The target was a type II toxin-antitoxin system toxin of the RelE/ParE family, from Planctomycetota. Its site comprised an N-terminal strand and two helical stretches bearing both hydrophobic and acidic side chains.

Target sequence: MAQLRWSLQAAQDLEDICEFLARNSPQFACVFAQRAMTIIESIPDQPRLGSIVPEYNRPELRERLLYNYRIIYRLHGETVQIVTITHGARLLASDLLSEDG

Starting nanobody (VHH): QVQLVESGGGLVQPGGSLRLSCAASGFTDNIGTMGWFRQDPGKEREFVAALDLRDGSTAYADSVKGRFTISRDNAKNTLYLQMNNPKPEDTAVYYCARSIGRLGRLLLRLFLYWGQGTQVTVSS

Computed backbone of the complex, before any changes:
């Protein structure tokens, strides 16, 4: 079974998104966080279920969708790393394939 | 899967000491916060202490400040609660918990991972 690991960027992204959403609805921010964690915890069971990120078209860089957000993760051996969580309208950084990117 | 397993509970006399342990598995990163909660029968769970895994900062409930100390052994992925000078009102089931959120941030409120609990009884 694949191991789940968080990047610092992804953890910070989830913090920032939840605080942004809470400005309008603290209740929805809670729902968002819970659903995000449900999706993320399910990834190791079927790591290739998420779509290949079209910007890079690399089989190891995948995404799952939650509302208008993309949960982007990378497959590396038996590890699933959550790389970033970003709004669907935003441009992805060119260094997403890097562990430190 | 993340698993949290508490141990070290038992009977302790007032003024003694007891150390609770929480063995964590299924993660080794320093993301988020771990904490201790407690619950008397028929009451809601009560926050006791938390430790931010990234920077080691801590927070304590007022009722335990100066008596309890939270700490972590990163090599063993184990969280501790050192209970000094326990009082009868500290009698409860103690739970280890984890959140992906940081101390002082909103996401902290989402503790999704819980242990099974360990009973601490402080004799009256």
């Amino acid at each position: 079974m694949a191991q789940l690991r968080w990047s610092l960027q992804a953890a910070q992204d989830l913090e920032d998104i939840c605080e942004f959403l809470a400005r309008n609805s603290p209740q929805f921010a809670c729902v968002f966080a819970q659903r995000a964690m449900t999706i993320i915890e399910s990834i190791p069971d079927q790591p290739r279920l998420g779509s290949i990120v079209p910007e890079y078209n690399r089989p190891e860089l995948r995404e799952r969708l939650l509302y208008n957000y993309r949960i982007i993760y990378r497959l590396h051996g038996e590890t699933v790393q959550i790389v970033t969580i970003t709004h669907g309208a935003r441009l992805l950084a060119s260094d997403l394939l890097s562990e430190d990117g | 899967q993340v698993q949290l397993v508490e141990s070290g509970g038992g009977l302790v006399q007032p003024g003694g000491s007891l150390r609770l342990s929480c063995a964590a598995s299924g993660f080794t990163d320093n993301i988020g916060t771990m904490g201790w909660f407690r619950q008397d029968p028929g009451k809601e769970r009560e926050f006791v202490a938390a430790l931010d895994l990234r920077d080691g900062s801590t927070a304590y409930a007022d009722s335990v400040k100066g008596r309890f100390t939270i700490s972590r052994d990163n090599a063993k992925n184990t969280l501790y609660l050192q209970m000094n000078n326990p009082k009868p009102e500290d009698t409860a089931v103690y739970y280890c918990a984890r959140s992906i959120g940081r101390l002082g941030r909103l996401l902290l409120r989402l503790f999704l991972y819980w242990g099974q609990g360990t009973q601490v009884t402080v004799s009256s």

Residues were numbered sequentially along each chain, without an antibody numbering scheme. All structures and binding effects were computed and would need to be verified by experiment.

Initially, the binder's CDR1 and CDR2 lay near target W6 and L8, while CDR3 reached from W6 across the helices. Each candidate was made from, and compared with, the best design so far, termed the parent.

## Candidate 1

G104->R + R109->V, both in CDR3, outperformed the starting design in silico and became the parent. Neither R109 nor either residue at binder position 104 had a stable target contact, whereas V109 packed against target C18 and C30. The pose shifted: binder T28 gained a hydrogen bond to the target L4 backbone and R102 a salt bridge to target E15, while binder L106 left target E19. The new hydrophobic packing plausibly helped, although the changes were not tested separately.

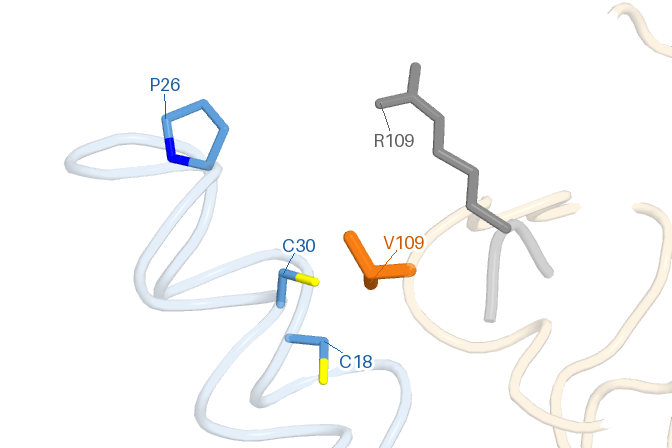
R109->V is shown with target C18, P26 and C30, the old side chain in gray, the new in orange and target residues in blue. Dashes in these pictures mark polar contacts in a single prediction; a bond that most other predictions lack is treated as absent in the text.

## Candidate 2

I100->V in CDR3 scored below the parent. Valine still contacted target W6, but with one carbon fewer it probably filled the space beside the indole ring less well.

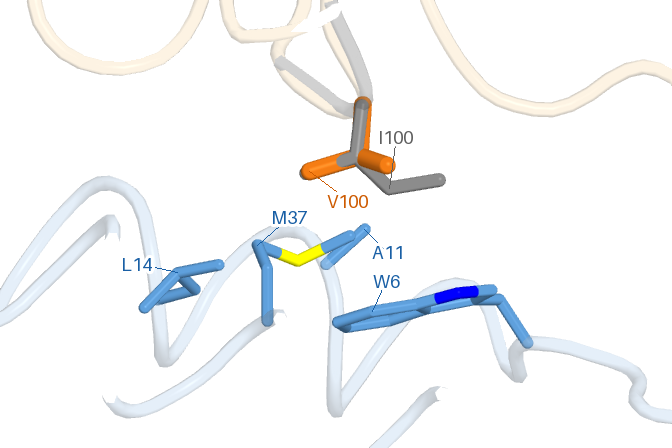
I100->V is shown with target W6, A11, L14 and M37.

## Candidate 3

R105->W in CDR3 was predicted to destabilize the complex greatly. The arginine had lain against target E15 and formed salt bridges with D16 and E19. Tryptophan offered this acidic patch no positive charge, and the variant could not be placed reliably.

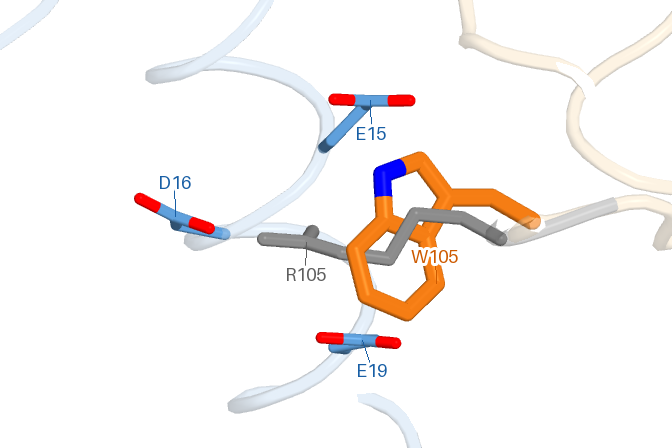
R105->W, overlaid on the parent's pose, is shown with target E15, D16 and E19.

## Candidate 4

R105->Y also underperformed by a wide margin in silico, leaving the binding mode uncertain. Tyrosine can donate a hydrogen bond, but that apparently could not replace the salt bridges to target D16 and E19.

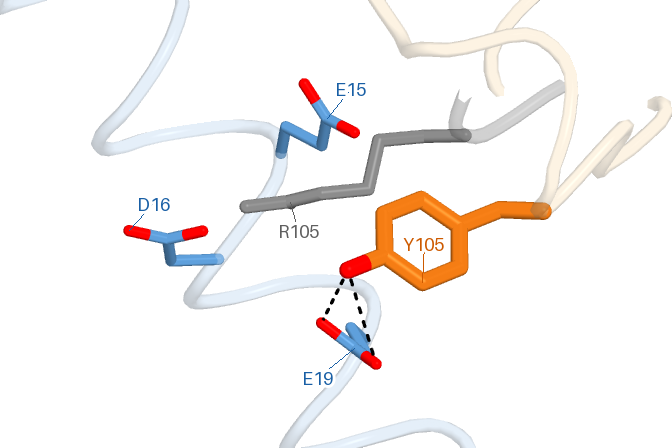
R105->Y is shown with target E15, D16 and E19.

## Candidate 5

D29->S + R105->L scored far below the parent and gave no dependable pose. D29, in CDR1, had hydrogen-bonded to the target W6 backbone. Its replacement may have contributed, but losing the charge at binder position 105 was a likely cause.

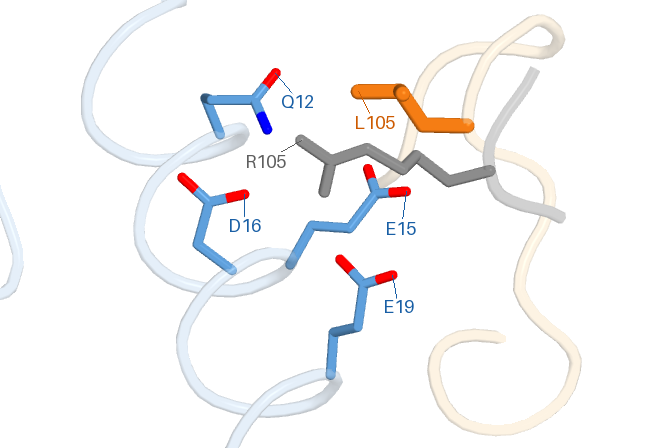
R105->L is shown with target Q12, E15, D16 and E19.

## Candidate 6

With G101->H in CDR3, the complex was predicted to be strongly destabilized. The glycine had only grazed target E15, and no reliable pose emerged with histidine. There may have been no room for a side chain, or the loop may have needed glycine's backbone freedom.

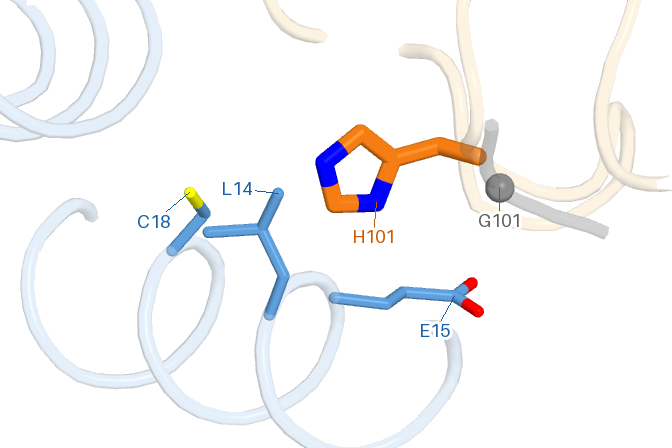
G101->H is shown with target L14, E15 and C18.

## Candidate 7

I100->A underperformed severely in silico, with no well-defined placement on the target. Together with the milder result for valine, this suggested that packing against target W6 weakened as the side chain shrank.

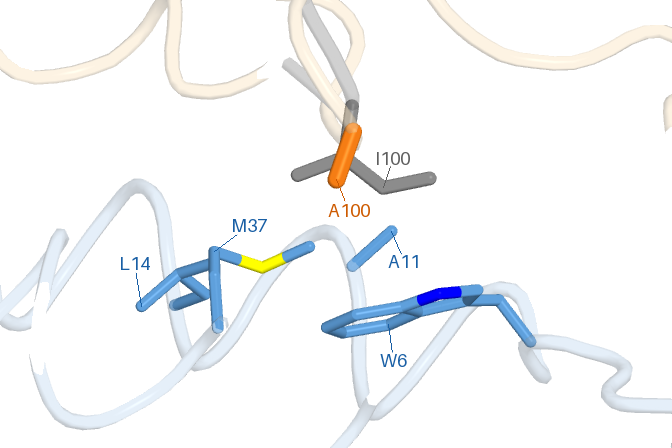
I100->A is shown with target W6, A11, L14 and M37.

## Candidate 8

D29->E + R105->Y scored far below the parent and lacked a trustworthy pose. Because R105->Y alone had done the same, little could be learned about whether glutamate could take over the hydrogen bond to target W6.

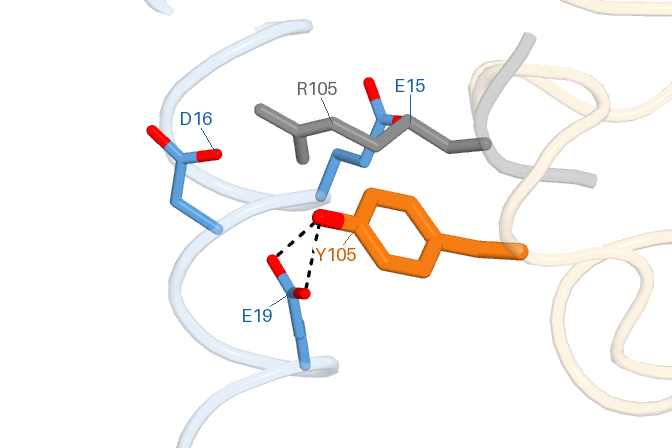
R105->Y is shown with target E15, D16 and E19.

## Candidate 9

R54->L in CDR2 was predicted to stabilize the complex and was carried forward. Both side chains packed against target L8, but leucine presumably suited this nonpolar neighbor better than a long, charged residue did. The gain came despite the loss of the salt bridge between binder R102 and target E15.

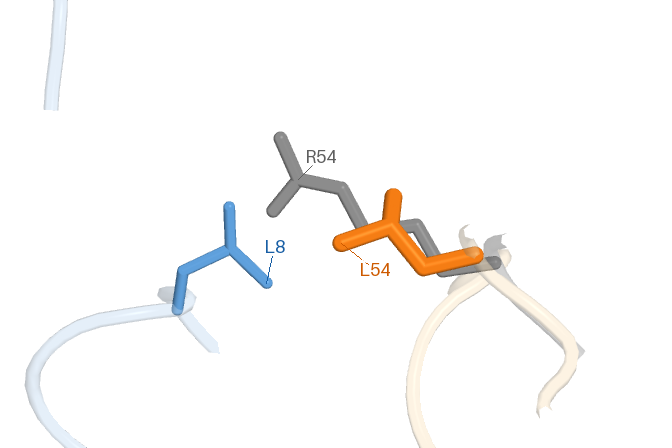
R54->L is shown with target L8.

## Candidate 10

D29->G underperformed the new parent in silico. Aspartate had rested against target R5 and W6 and hydrogen-bonded to the W6 backbone, whereas glycine kept no lasting contact. Binder T28 also lost its packing on target Q3, suggesting a looser hold on the strand, and V109 left target C18.

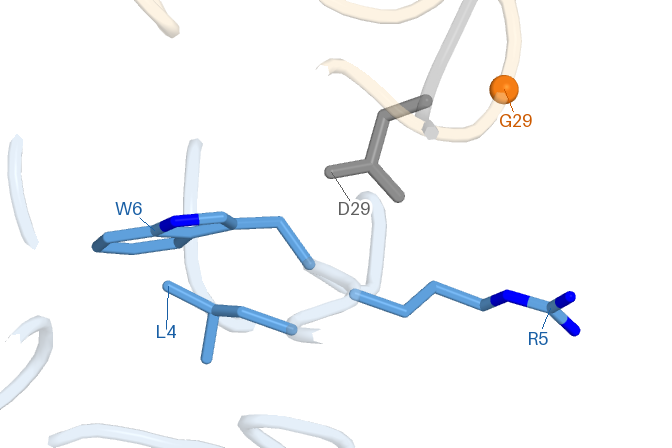
D29->G is shown with target L4, R5 and W6.

## Candidate 11

D29->T + I100->V scored below the parent. Threonine retained none of the aspartate's contacts with target R5 and W6, while valine remained against W6. Since I100->V had been unfavorable alone, the cost of threonine could not be separated out.

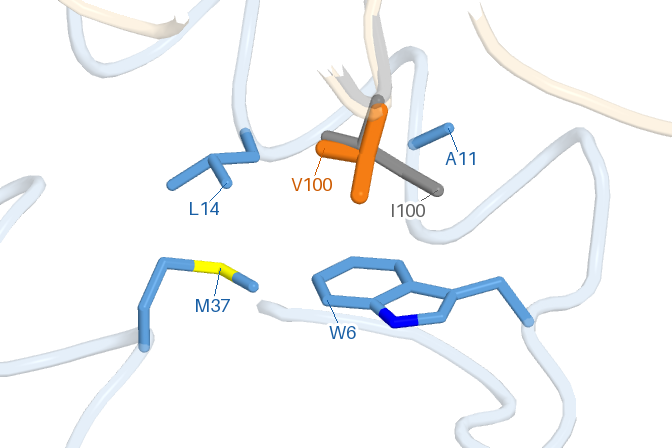
I100->V is shown with target W6, A11, L14 and M37.

## Candidate 12

I100->V + L110->D was predicted to destabilize the complex severely, and no credible pose was obtained. L110, in CDR3, had packed against target L14 and E15, so aspartate would bring a negative charge beside a leucine and a glutamate. That mismatch probably explained why the loss exceeded the earlier one for I100->V alone.

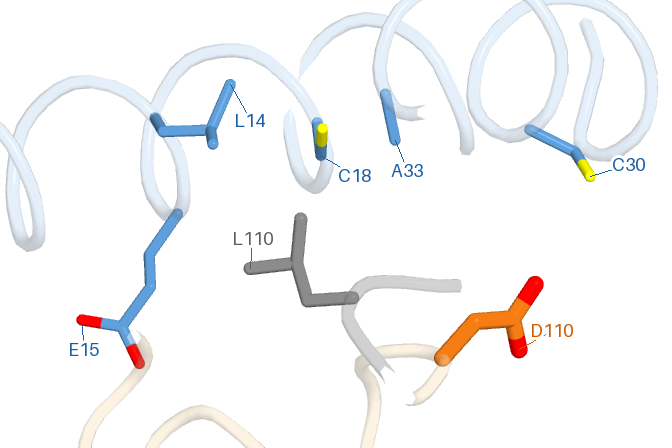
L110->D, overlaid on the parent's pose, is shown with target L14, E15, C18, C30 and A33.

## Candidate 13

D29->A + L112->I fell far below the parent in score. Alanine only brushed target W6 and lost the backbone hydrogen bond. In CDR3, isoleucine touched target A33, Q34 and M37 as leucine had, while binder V109 exchanged target C18 for A29. These contacts did not readily explain so large a drop.

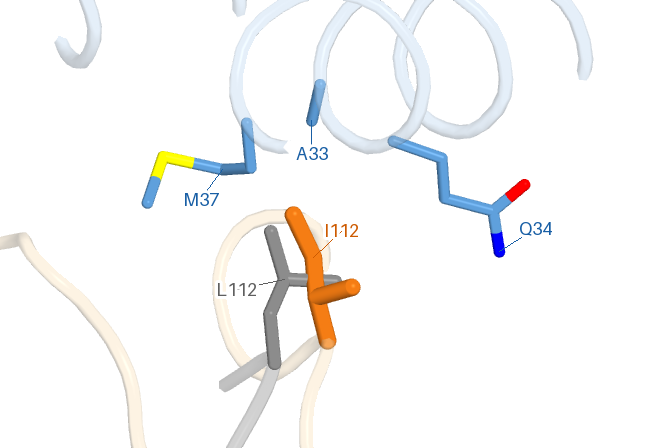
L112->I is shown with target A33, Q34 and M37.

## Candidate 14

D29->Y + L107->V scored above the parent and replaced it. Tyrosine gave up the contact with target R5 and the hydrogen bond to the W6 backbone, but packed against L4 and W6 and hydrogen-bonded to E41. In CDR3, valine kept leucine's contacts with target E15 and E19, and binder L110 gained target C18. The aromatic ring's reach was a plausible source of the gain, though neither change was isolated.

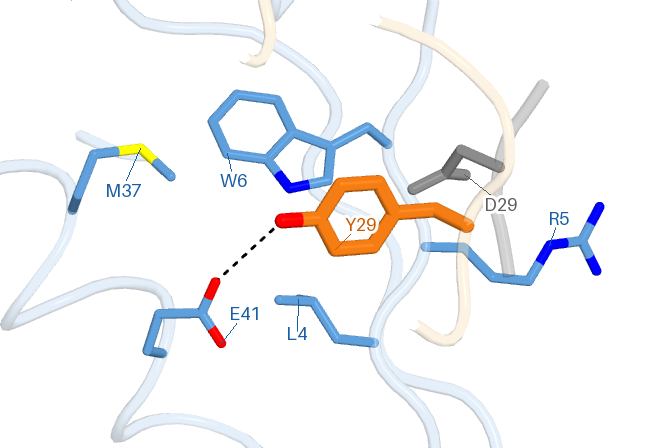
D29->Y is shown with target L4, R5, W6, M37 and E41.

## Candidate 15

I100->N + Y113->M, both in CDR3, greatly underperformed the parent in silico. Asparagine contacted target W6 and M37, placing a polar amide in hydrophobic surroundings. Y113 had packed against target M37 and hydrogen-bonded to E41, whereas methionine, lacking the hydroxyl, scarcely reached E41. CDR1 contacts also rearranged, and binder L54 left target L8. Either change could have been responsible.

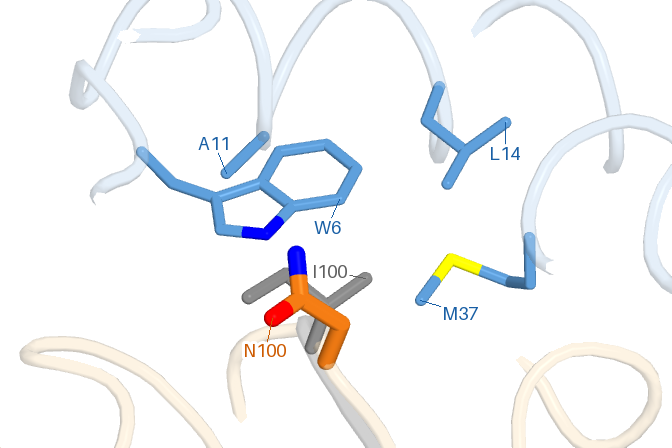
I100->N is shown with target W6, A11, L14 and M37.

## Candidate 16

L112->Y was predicted to stabilize the complex and was retained. Tyrosine lost leucine's contact with target A33 but kept Q34 and M37 and added a hydrogen bond to T38, which likely contributed to the gain. Binder Y113 also packed against target E41, while binder Y29 lost its hydrogen bond to that residue.

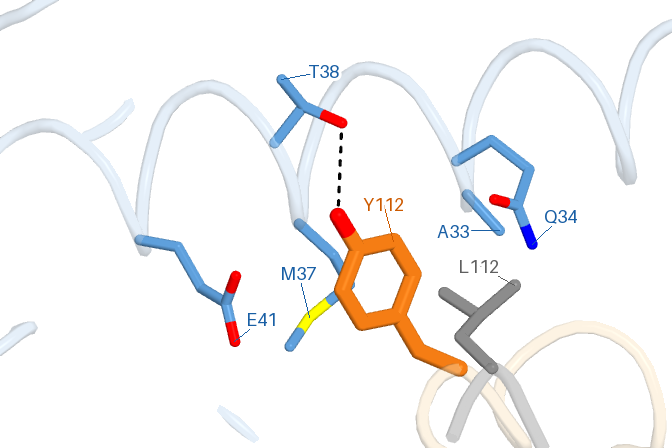
L112->Y is shown with target A33, Q34, M37, T38 and E41.

## Design summary

Candidate 16 was the best overall, scoring far above the starting design with a confidently predicted interface. It carried D29->Y + R54->L + G104->R + L107->V + R109->V + L112->Y.

Final sequence: QVQLVESGGGLVQPGGSLRLSCAASGFTYNIGTMGWFRQDPGKEREFVAALDLLDGSTAYADSVKGRFTISRDNAKNTLYLQMNNPKPEDTAVYYCARSIGRLRRLVLVLFYYWGQGTQVTVSS

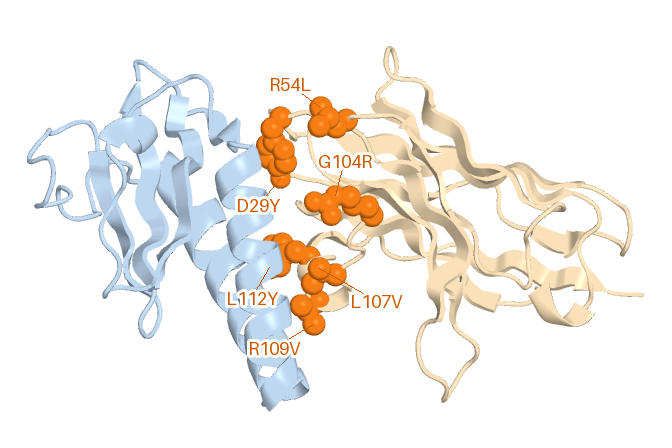
The final complex is shown with the target in pale blue, the binder in pale orange and side chains that differ from the start as orange spheres.

The predictions favored a largely hydrophobic interface with a positive anchor, binder R105, facing target E15, D16 and E19. Around target W6 and L8, they favored isoleucine at binder position 100, leucine at 54 and, as part of a paired change, tyrosine at 29. Nonpolar binder V109 and L110 covered target L14, C18, C30 and A33. Binder Y112 and Y113 combined packing on target M37 with hydrogen bonds to T38 and E41, respectively.

The clearest changes to avoid in the binder were removing the charge at position 105, shrinking I100 and replacing G101 with histidine. Small residues at 29, an acid at 110, asparagine at 100 and methionine at 113 also appeared disfavored, although most of that evidence came from paired changes.